Interviewer: The target is an SCP domain-containing protein from Herbidospora.

Target sequence: MIKHLVIATLAALAPALPASADPIPGHALSFHNEARAFHGTGPVEWDAALREDARWHARTCSFAPSDHDGRYGENLYVTTRQADDATVLRDAVVSWASEAAKFDVRNHRYAQDIGHYIQAIGAKTGRLGIAIADCPAGTIFGAPTKFVVARYQGAVNSAS

Starting minibinder sequence: MSKKVSAEEAIELFEKAIESKDFDKLEEASKIARESGYPVEVKADKDDSKLLDDPKFRKKLLKIIKKLIKKSADRSFAETMAAVRGNKIHIG

Here is the predicted structure of the unmutated complex.
């Protein structure tokens, strides 16, 4: 991997900076899969169709759950904090995953119930799509916000 | 503390916390709401939350919270757990 260089070198390789590369999928996967590894669940994979659905909802700048029939899991996060997208995304994933620590494990069938409740770390979750919208002042709040929509689905399996 | 509350009671807890700008009450309201099947959490950073001093911001925040809780209350607790999760508001 060419690191640190966006300038053509005398070597035969030119650095390829994808001018339109979207870093959000890589960050979304990394942050989710770090949390999932901590909780002992397998990694999720990116799903572009879930991302498109998430983008549509995020761009409404209406902080409300979607009316899907449970075929998708959904997490919402909105912040007035002035931070870049990667920071906001990390904060969102940490916030969603931290729900696991709020259950009293002595009195519940913890792993099964938690996994259904907390999509970010659930064992049945296999697909992820996420989008962030910059929502202007006067949309969600009187201040500008970043609005994160995550959509989750079970793993694509061969037996569907 | 393990007491479940109605949608109306959860809204009242948020309303009192927001009106008083009491961040500890806001955290408690969020916890009680989550435990009662209304998956909404509001976090405010005490050092950076000057927005909570603005009455217009507080009114809009409460309106959003009410909408989230009422939408969750239109479903059974089990359906809420399966269909709608994690609504996080970070004021900072």
């Amino acid at each position: 991997m060419i690191k640190h260089l966006v300038i053509a070198t005398l070597a035969a390789l030119a650095p390829a900076l994808p001018a339109s590369a979207d870093p959000i999928p890589g960050h979304a996967l990394s942050f989710h899969n770090e949390a999932r590894a901590f909780h002992g669940t397998g990694p999720v994979e990116w799903d572009a169709a879930l991302r498109e659905d998430a983008r549509w909802h995020a761009r409404t700048c209406s902080f409300a759950p979607s009316d899907h029939d449970g075929r998708y899991g959904e997490n919402l996060y909105v912040t007035t904090r002035q931070a870049d997208d990667a920071t906001v995304l990390r904060d969102a994933v940490v916030s969603w995953a931290s729900e696991a620590a709020k259950f009293d494990v002595r009195n519940h069938r913890y792993a099964q119930d938690i996994g259904h409740y907390i999509q970010a770390i659930g064992a049945k979750t296999g697909r992820l799509g996420i989008a962030i919208a910059d929502c202007p002042a006067g949309t969600i709040f009187g201040a500008p916000t970043k609005f994160v929509v995550a959509r989750y689905q079970g793993a694509v399996n061969s037996a569907s | 503390m393990s007491k479940k509350v109605s949608a109306e009671e959860a809204i009242e807890l948020f309303e009192k916390a927001i009106e008083s700008k009491d961040f500890d009450k806001l955290e408690e309201a969020s916890k009680i709401a989550r435990e009662s099947g209304y998956p909404v959490e509001v976090k405010a950073d005490k050092d950076d939350s000057k927005l909570l001093d603005d009455p217009k911001f507080r009114k809009k925040l409460l309106k959003i919270i009410k909408k989230l809780i009422k939408k969750s209350a239109d479903r059974s607790f089990a359906e809420t757990m399966a269909a709608v999760r994690g609504n996080k508001i970070h004021i900072g």

Designer: All the structures and binding effects here come from computation rather than measurement.

Interviewer: If the binder's second strand carried isoleucine 91 to glutamine, would it lose its grip on the target?

Designer: Yes, its predicted grip loosens greatly. Ile91 only grazes the target's Thr80, yet with glutamine the binder has no reliable placement. So slight a contact hardly explains that; the hydrophobic side chain may instead support the binder's own fold.

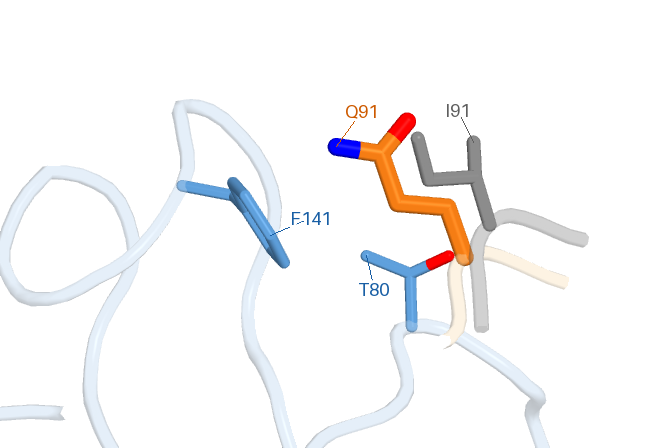
Isoleucine 91 to glutamine, with the old side chain gray, the new one orange, and target Thr80 and Phe141 blue. Here and below, any dashes link polar atoms that lie close in one sampled model; only those that persist from model to model count as bonds in the text.

Interviewer: Is lysine 60 to glutamine, in the binder's fourth helix, likely to strengthen binding?

Designer: No, it is predicted to weaken it considerably. Both residues rest against the target's Phe141, and glutamine adds a hydrogen bond to the target backbone at Gly142. Elsewhere, binder Arg34 stops packing against target Lys102. These small shifts don't readily account for the size of the loss.

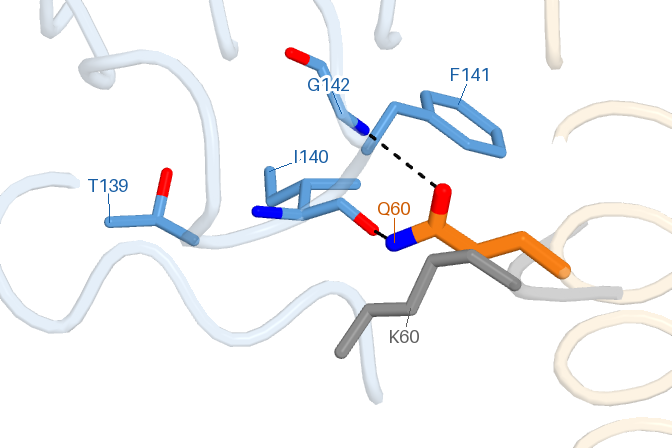
Lysine 60 to glutamine, with target Thr139, Ile140, Phe141 and Gly142.

Interviewer: Is the variant with leucine 61 to lysine, in the same helix, predicted to be the better binder?

Designer: No, it is predicted to be far worse. Leu61 lies against the target's Phe141, while the lysine variant finds no convincing bound position. A charged group is probably a poor substitute in this oily patch.

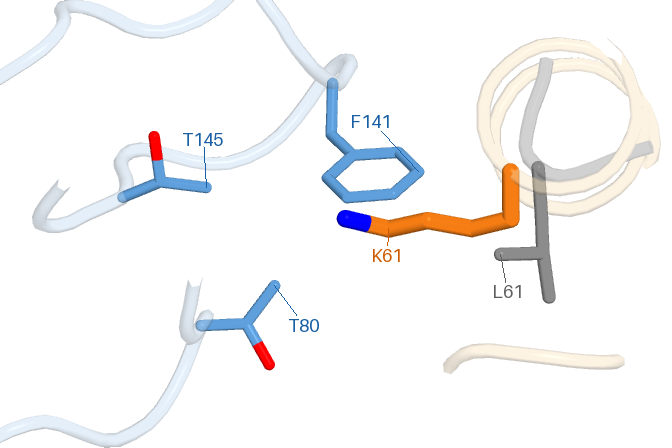
Leucine 61 to lysine, overlaid on the earlier pose, with target Thr80, Phe141 and Thr145.

Interviewer: If that helix took phenylalanine 57 to tryptophan and leucine 61 to isoleucine, would binding suffer?

Designer: Yes, predicted binding suffers badly. Both original residues touch the target's Phe141, and the phenylalanine also meets its Thr80. With the replacements, the docking becomes uncertain. Both remain hydrophobic, so shape may matter too, but neither can be blamed alone.

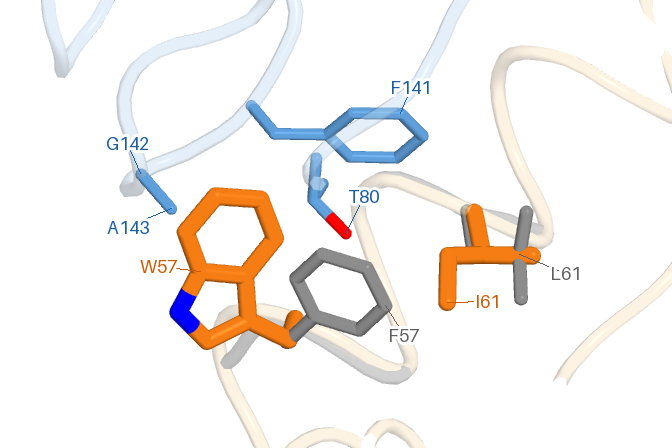
Phenylalanine 57 to tryptophan and leucine 61 to isoleucine, overlaid on the earlier pose, with target Thr80 and Phe141.

Interviewer: Do isoleucine 89 to valine and isoleucine 91 to asparagine, in the second strand, leave the binder's affinity intact?

Designer: No, computed affinity drops sharply. Ile89 nestles among the target's Phe63, Val78 and Phe141, and this variant has no dependable fit. Valine may underfill that space, or a polar residue at 91 may again be costly; this step can't separate the two.

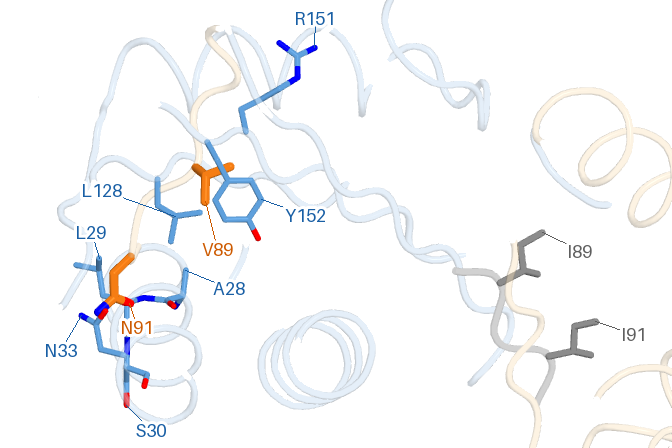
Isoleucine 89 to valine and isoleucine 91 to asparagine, overlaid on the earlier pose, with target residues including Leu29, Leu128 and Tyr152.

Interviewer: Would you expect glutamate 41 to tyrosine, in the binder's first strand, with leucine 51 to methionine, in its third helix, to destabilise the complex?

Designer: Yes, the modelled complex is less stable. Tyrosine leans on the target's Glu99 and removes a like-charge pairing there, but gives up the salt bridge to its Lys102. Methionine keeps leucine's contact with target Thr80 and loses Ala143. Either loss could contribute.

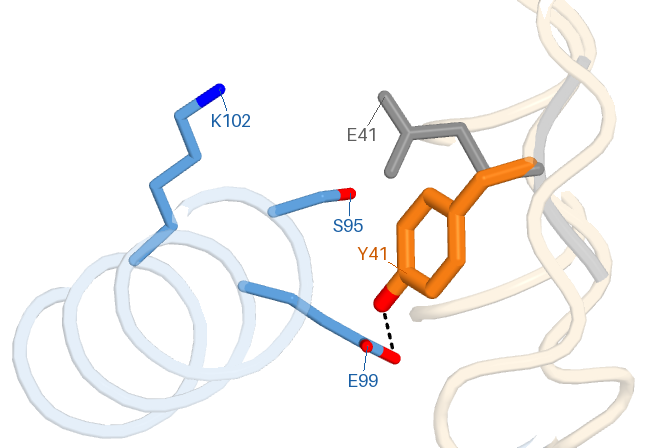
Glutamate 41 to tyrosine, with target Ser95, Glu99 and Lys102.

Interviewer: With proline 39 to glutamine, in a loop, would the binder lose its grip?

Designer: Yes, its expected grip is much looser. Pro39 has no lasting target contact in the starting design, so contacts don't explain why the variant can't be placed reliably. Proline's rigid ring may hold the loop in shape.

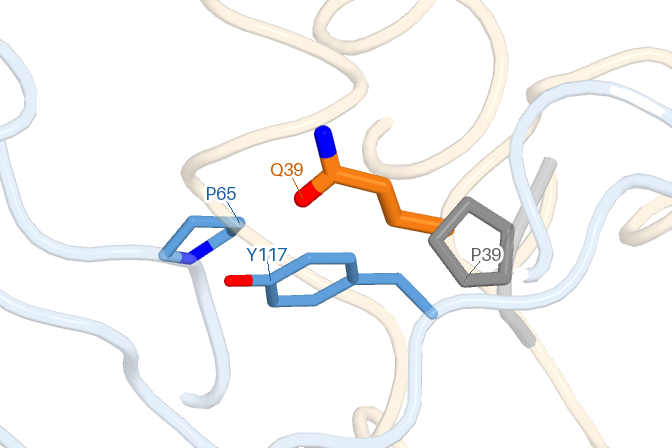
Proline 39 to glutamine, with target Pro65 and Tyr117.

Interviewer: Is valine 84 to glycine, in the loop before the binder's second strand, likely to strengthen binding?

Designer: Yes, that is the prediction. Valine makes no consistent contact, whereas glycine brushes the target's Glu74 and Gln119. Removing a branched side chain may let the backbone settle closer. This variant replaces the starting design as the baseline.

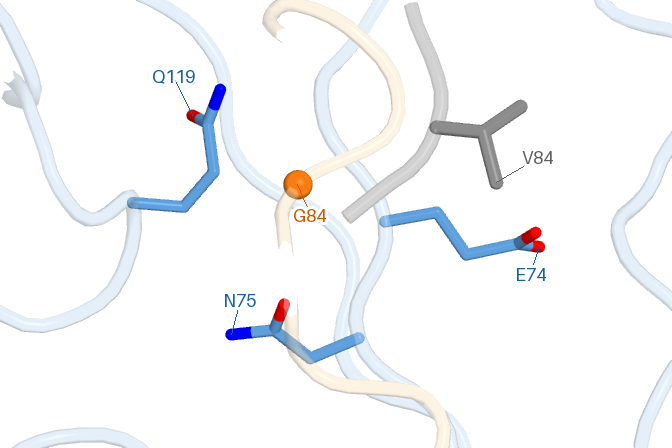
Valine 84 to glycine, with the old binder overlaid on the new pose beside target Glu74, Asn75 and Gln119.

Interviewer: Is serine 72 to tyrosine, in the fourth helix, predicted to give a better binder?

Designer: Yes, it is predicted to be better. Serine doesn't steadily engage the target, but tyrosine reaches its Pro65. Aromatic rings stack well against proline, which plausibly explains the gain. Tyr72 joins Gly84 in the baseline.

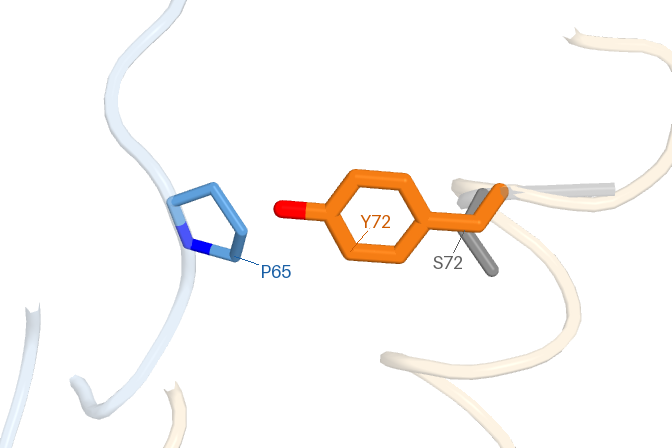
Serine 72 to tyrosine, with target Pro65.

Interviewer: If the binder took leucine 68 to valine in that helix and glycine 86 to isoleucine in the second strand, would binding suffer?

Designer: No, predicted binding improves, and both replacements enter the baseline. Ile86 keeps glycine's backbone hydrogen bonds to target Asn75 and Leu76. It loses the one to Trp96, but its side chain now fits against the target's Trp96, Glu99, Tyr117 and Ile118. Val68 retains target Phe63 and lets go of Pro65. Among other shifts, binder Pro39 gains contact with target Tyr117 as binder Arg85 loses it. Filling a largely hydrophobic site with a residue that suits strands seems a reasonable explanation, though neither replacement is tested alone.

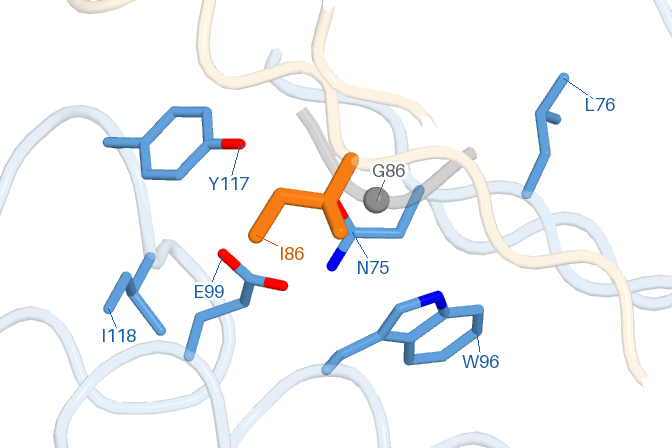
Glycine 86 to isoleucine, with target Asn75, Leu76, Trp96, Glu99, Tyr117 and Ile118.

Interviewer: Does glutamate 41 to glutamine leave the binder's affinity intact?

Designer: No, modelled affinity drops. Glutamine is similar in size but neutral, so it loses the salt bridge to the target's Lys102 and merely skims its Glu99. That suggests the bridge is worth more than relief from the neighbouring negative charge.

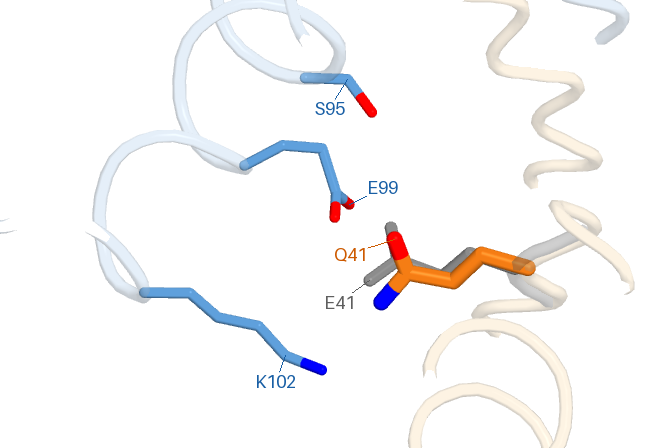
Glutamate 41 to glutamine, with target Ser95, Glu99 and Lys102.

Interviewer: Would you expect arginine 34 to aspartate, in the binder's second helix, with lysine 60 to arginine, in its fourth, to destabilise the complex?

Designer: Yes, the complex is predicted to be less stable. Arg34 lies along the target's Glu99, Lys102 and Phe103 and forms a salt bridge with Glu99. Aspartate pairs with Lys102 instead, loses that packing and puts a negative charge near Glu99. Arg60 keeps target Phe141 and adds hydrogen bonds to the backbone of its Thr139 and Ile140. The losses at 34 may outweigh those additions, but the effects aren't separated.

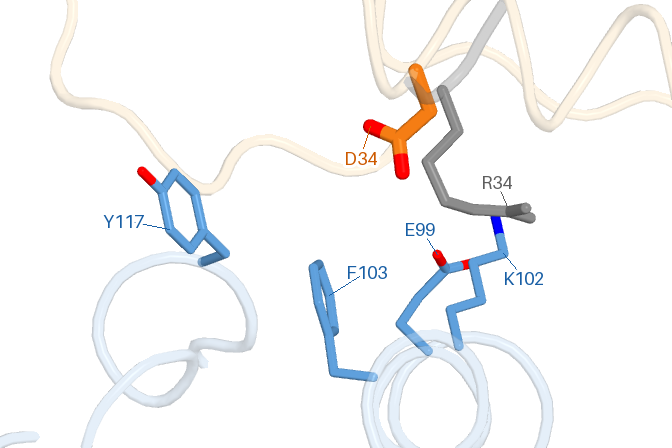
Arginine 34 to aspartate, with target Glu99, Lys102, Phe103 and Tyr117.

Interviewer: With glutamate 41 to asparagine and isoleucine 89 to alanine, one in each strand, would the binder lose its grip?

Designer: Yes, its computed grip slackens severely, and no trustworthy bound arrangement emerges. Asparagine can't form the salt bridge to target Lys102, and alanine is probably too small to span the target's Phe63, Val78 and Phe141. Both could play a part.

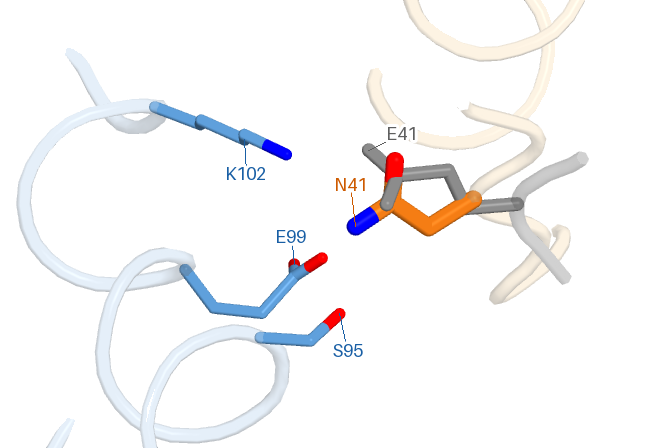
Glutamate 41 to asparagine, overlaid on the earlier pose, with target Ser95, Glu99 and Lys102.

Interviewer: Are leucine 51 to threonine, in the binder's third helix, and asparagine 87 to tryptophan, in its second strand, likely to strengthen binding?

Designer: No, binding is expected to be much weaker. Threonine loses leucine's hold on target Thr80 and Ala143. Tryptophan keeps asparagine's contact with target Phe63 and adds Ala64, Pro65 and Leu76, while binder Val68 comes away from Phe63. Lost packing at 51, crowding at 87, or both may be responsible.

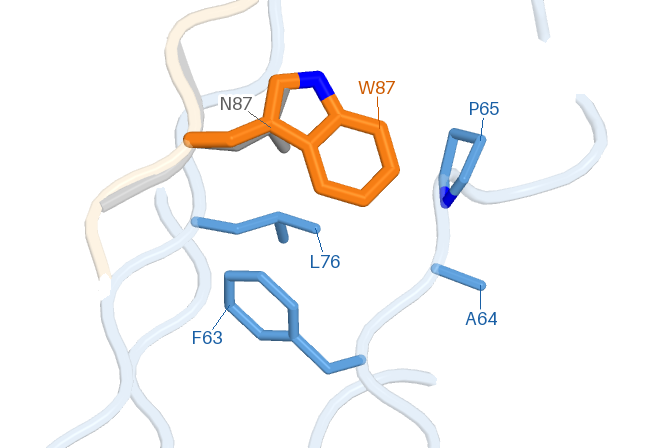
Asparagine 87 to tryptophan, with target Phe63, Ala64, Pro65 and Leu76.

Interviewer: Is leucine 51 to tyrosine predicted to give a better binder?

Designer: No, it is predicted to be comparable, so the baseline keeps leucine. Tyrosine also covers the target's Thr80 and Ala143, although binder His90 stops packing against target Thr79. The site seems to tolerate a larger residue that preserves leucine's contacts.

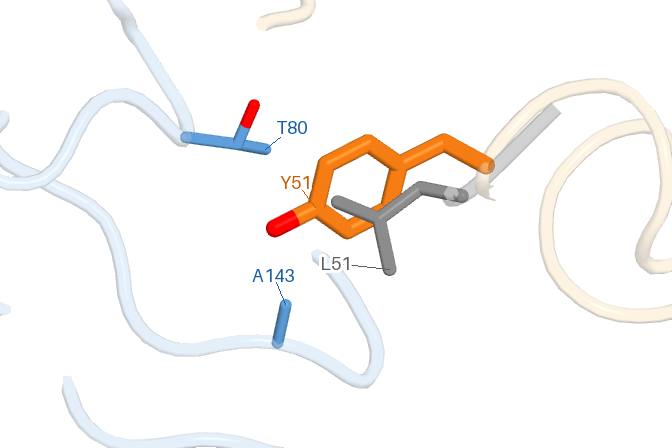
Leucine 51 to tyrosine, with target Thr80 and Ala143.

Interviewer: Which design comes out best?

Designer: The one carrying valine 84 to glycine, serine 72 to tyrosine, leucine 68 to valine and glycine 86 to isoleucine. It is predicted to bind far better than the start, with a confidently modelled interface.

Final sequence: MSKKVSAEEAIELFEKAIESKDFDKLEEASKIARESGYPVEVKADKDDSKLLDDPKFRKKLLKIIKKVIKKYADRSFAETMAAGRINKIHIG

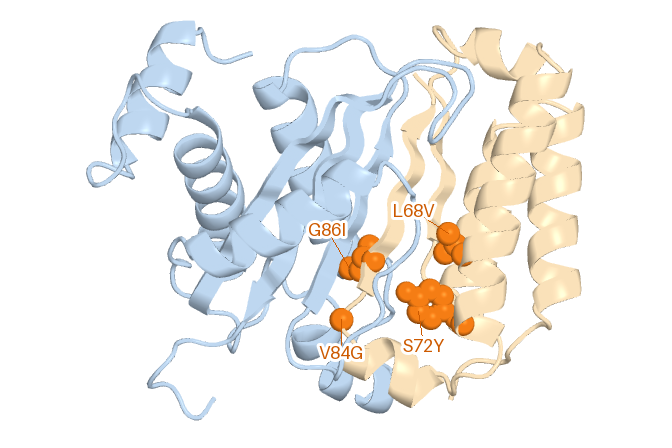
The final complex, with the target pale blue, the binder pale orange and the changed side chains as orange spheres.

Interviewer: What does this target want from a binder?

Designer: The predictions favour a binder strand whose backbone, at 86, 88 and 90, pairs with target Leu76, Val78 and Thr80. Beside it, the binder's hydrophobic Phe57, Leu61, Ile64 and Ile89 surround target Phe141, and leucine or tyrosine at 51 covers target Thr80 and Ala143. They also favour glycine at 84, an aromatic ring at 72 against target Pro65, and isoleucine at 86 together with valine at 68. For charge, binder Arg34 and Lys88 pair with target Glu99, and binder Glu41 with target Lys102.

They disfavour lysine at binder position 61, polar residues at 91, a neutral residue at 41, and glutamine at 39 or 60. Shrinking 89, enlarging 57 or 87, and reversing the charge at 34 also look risky, though that evidence comes only from paired replacements.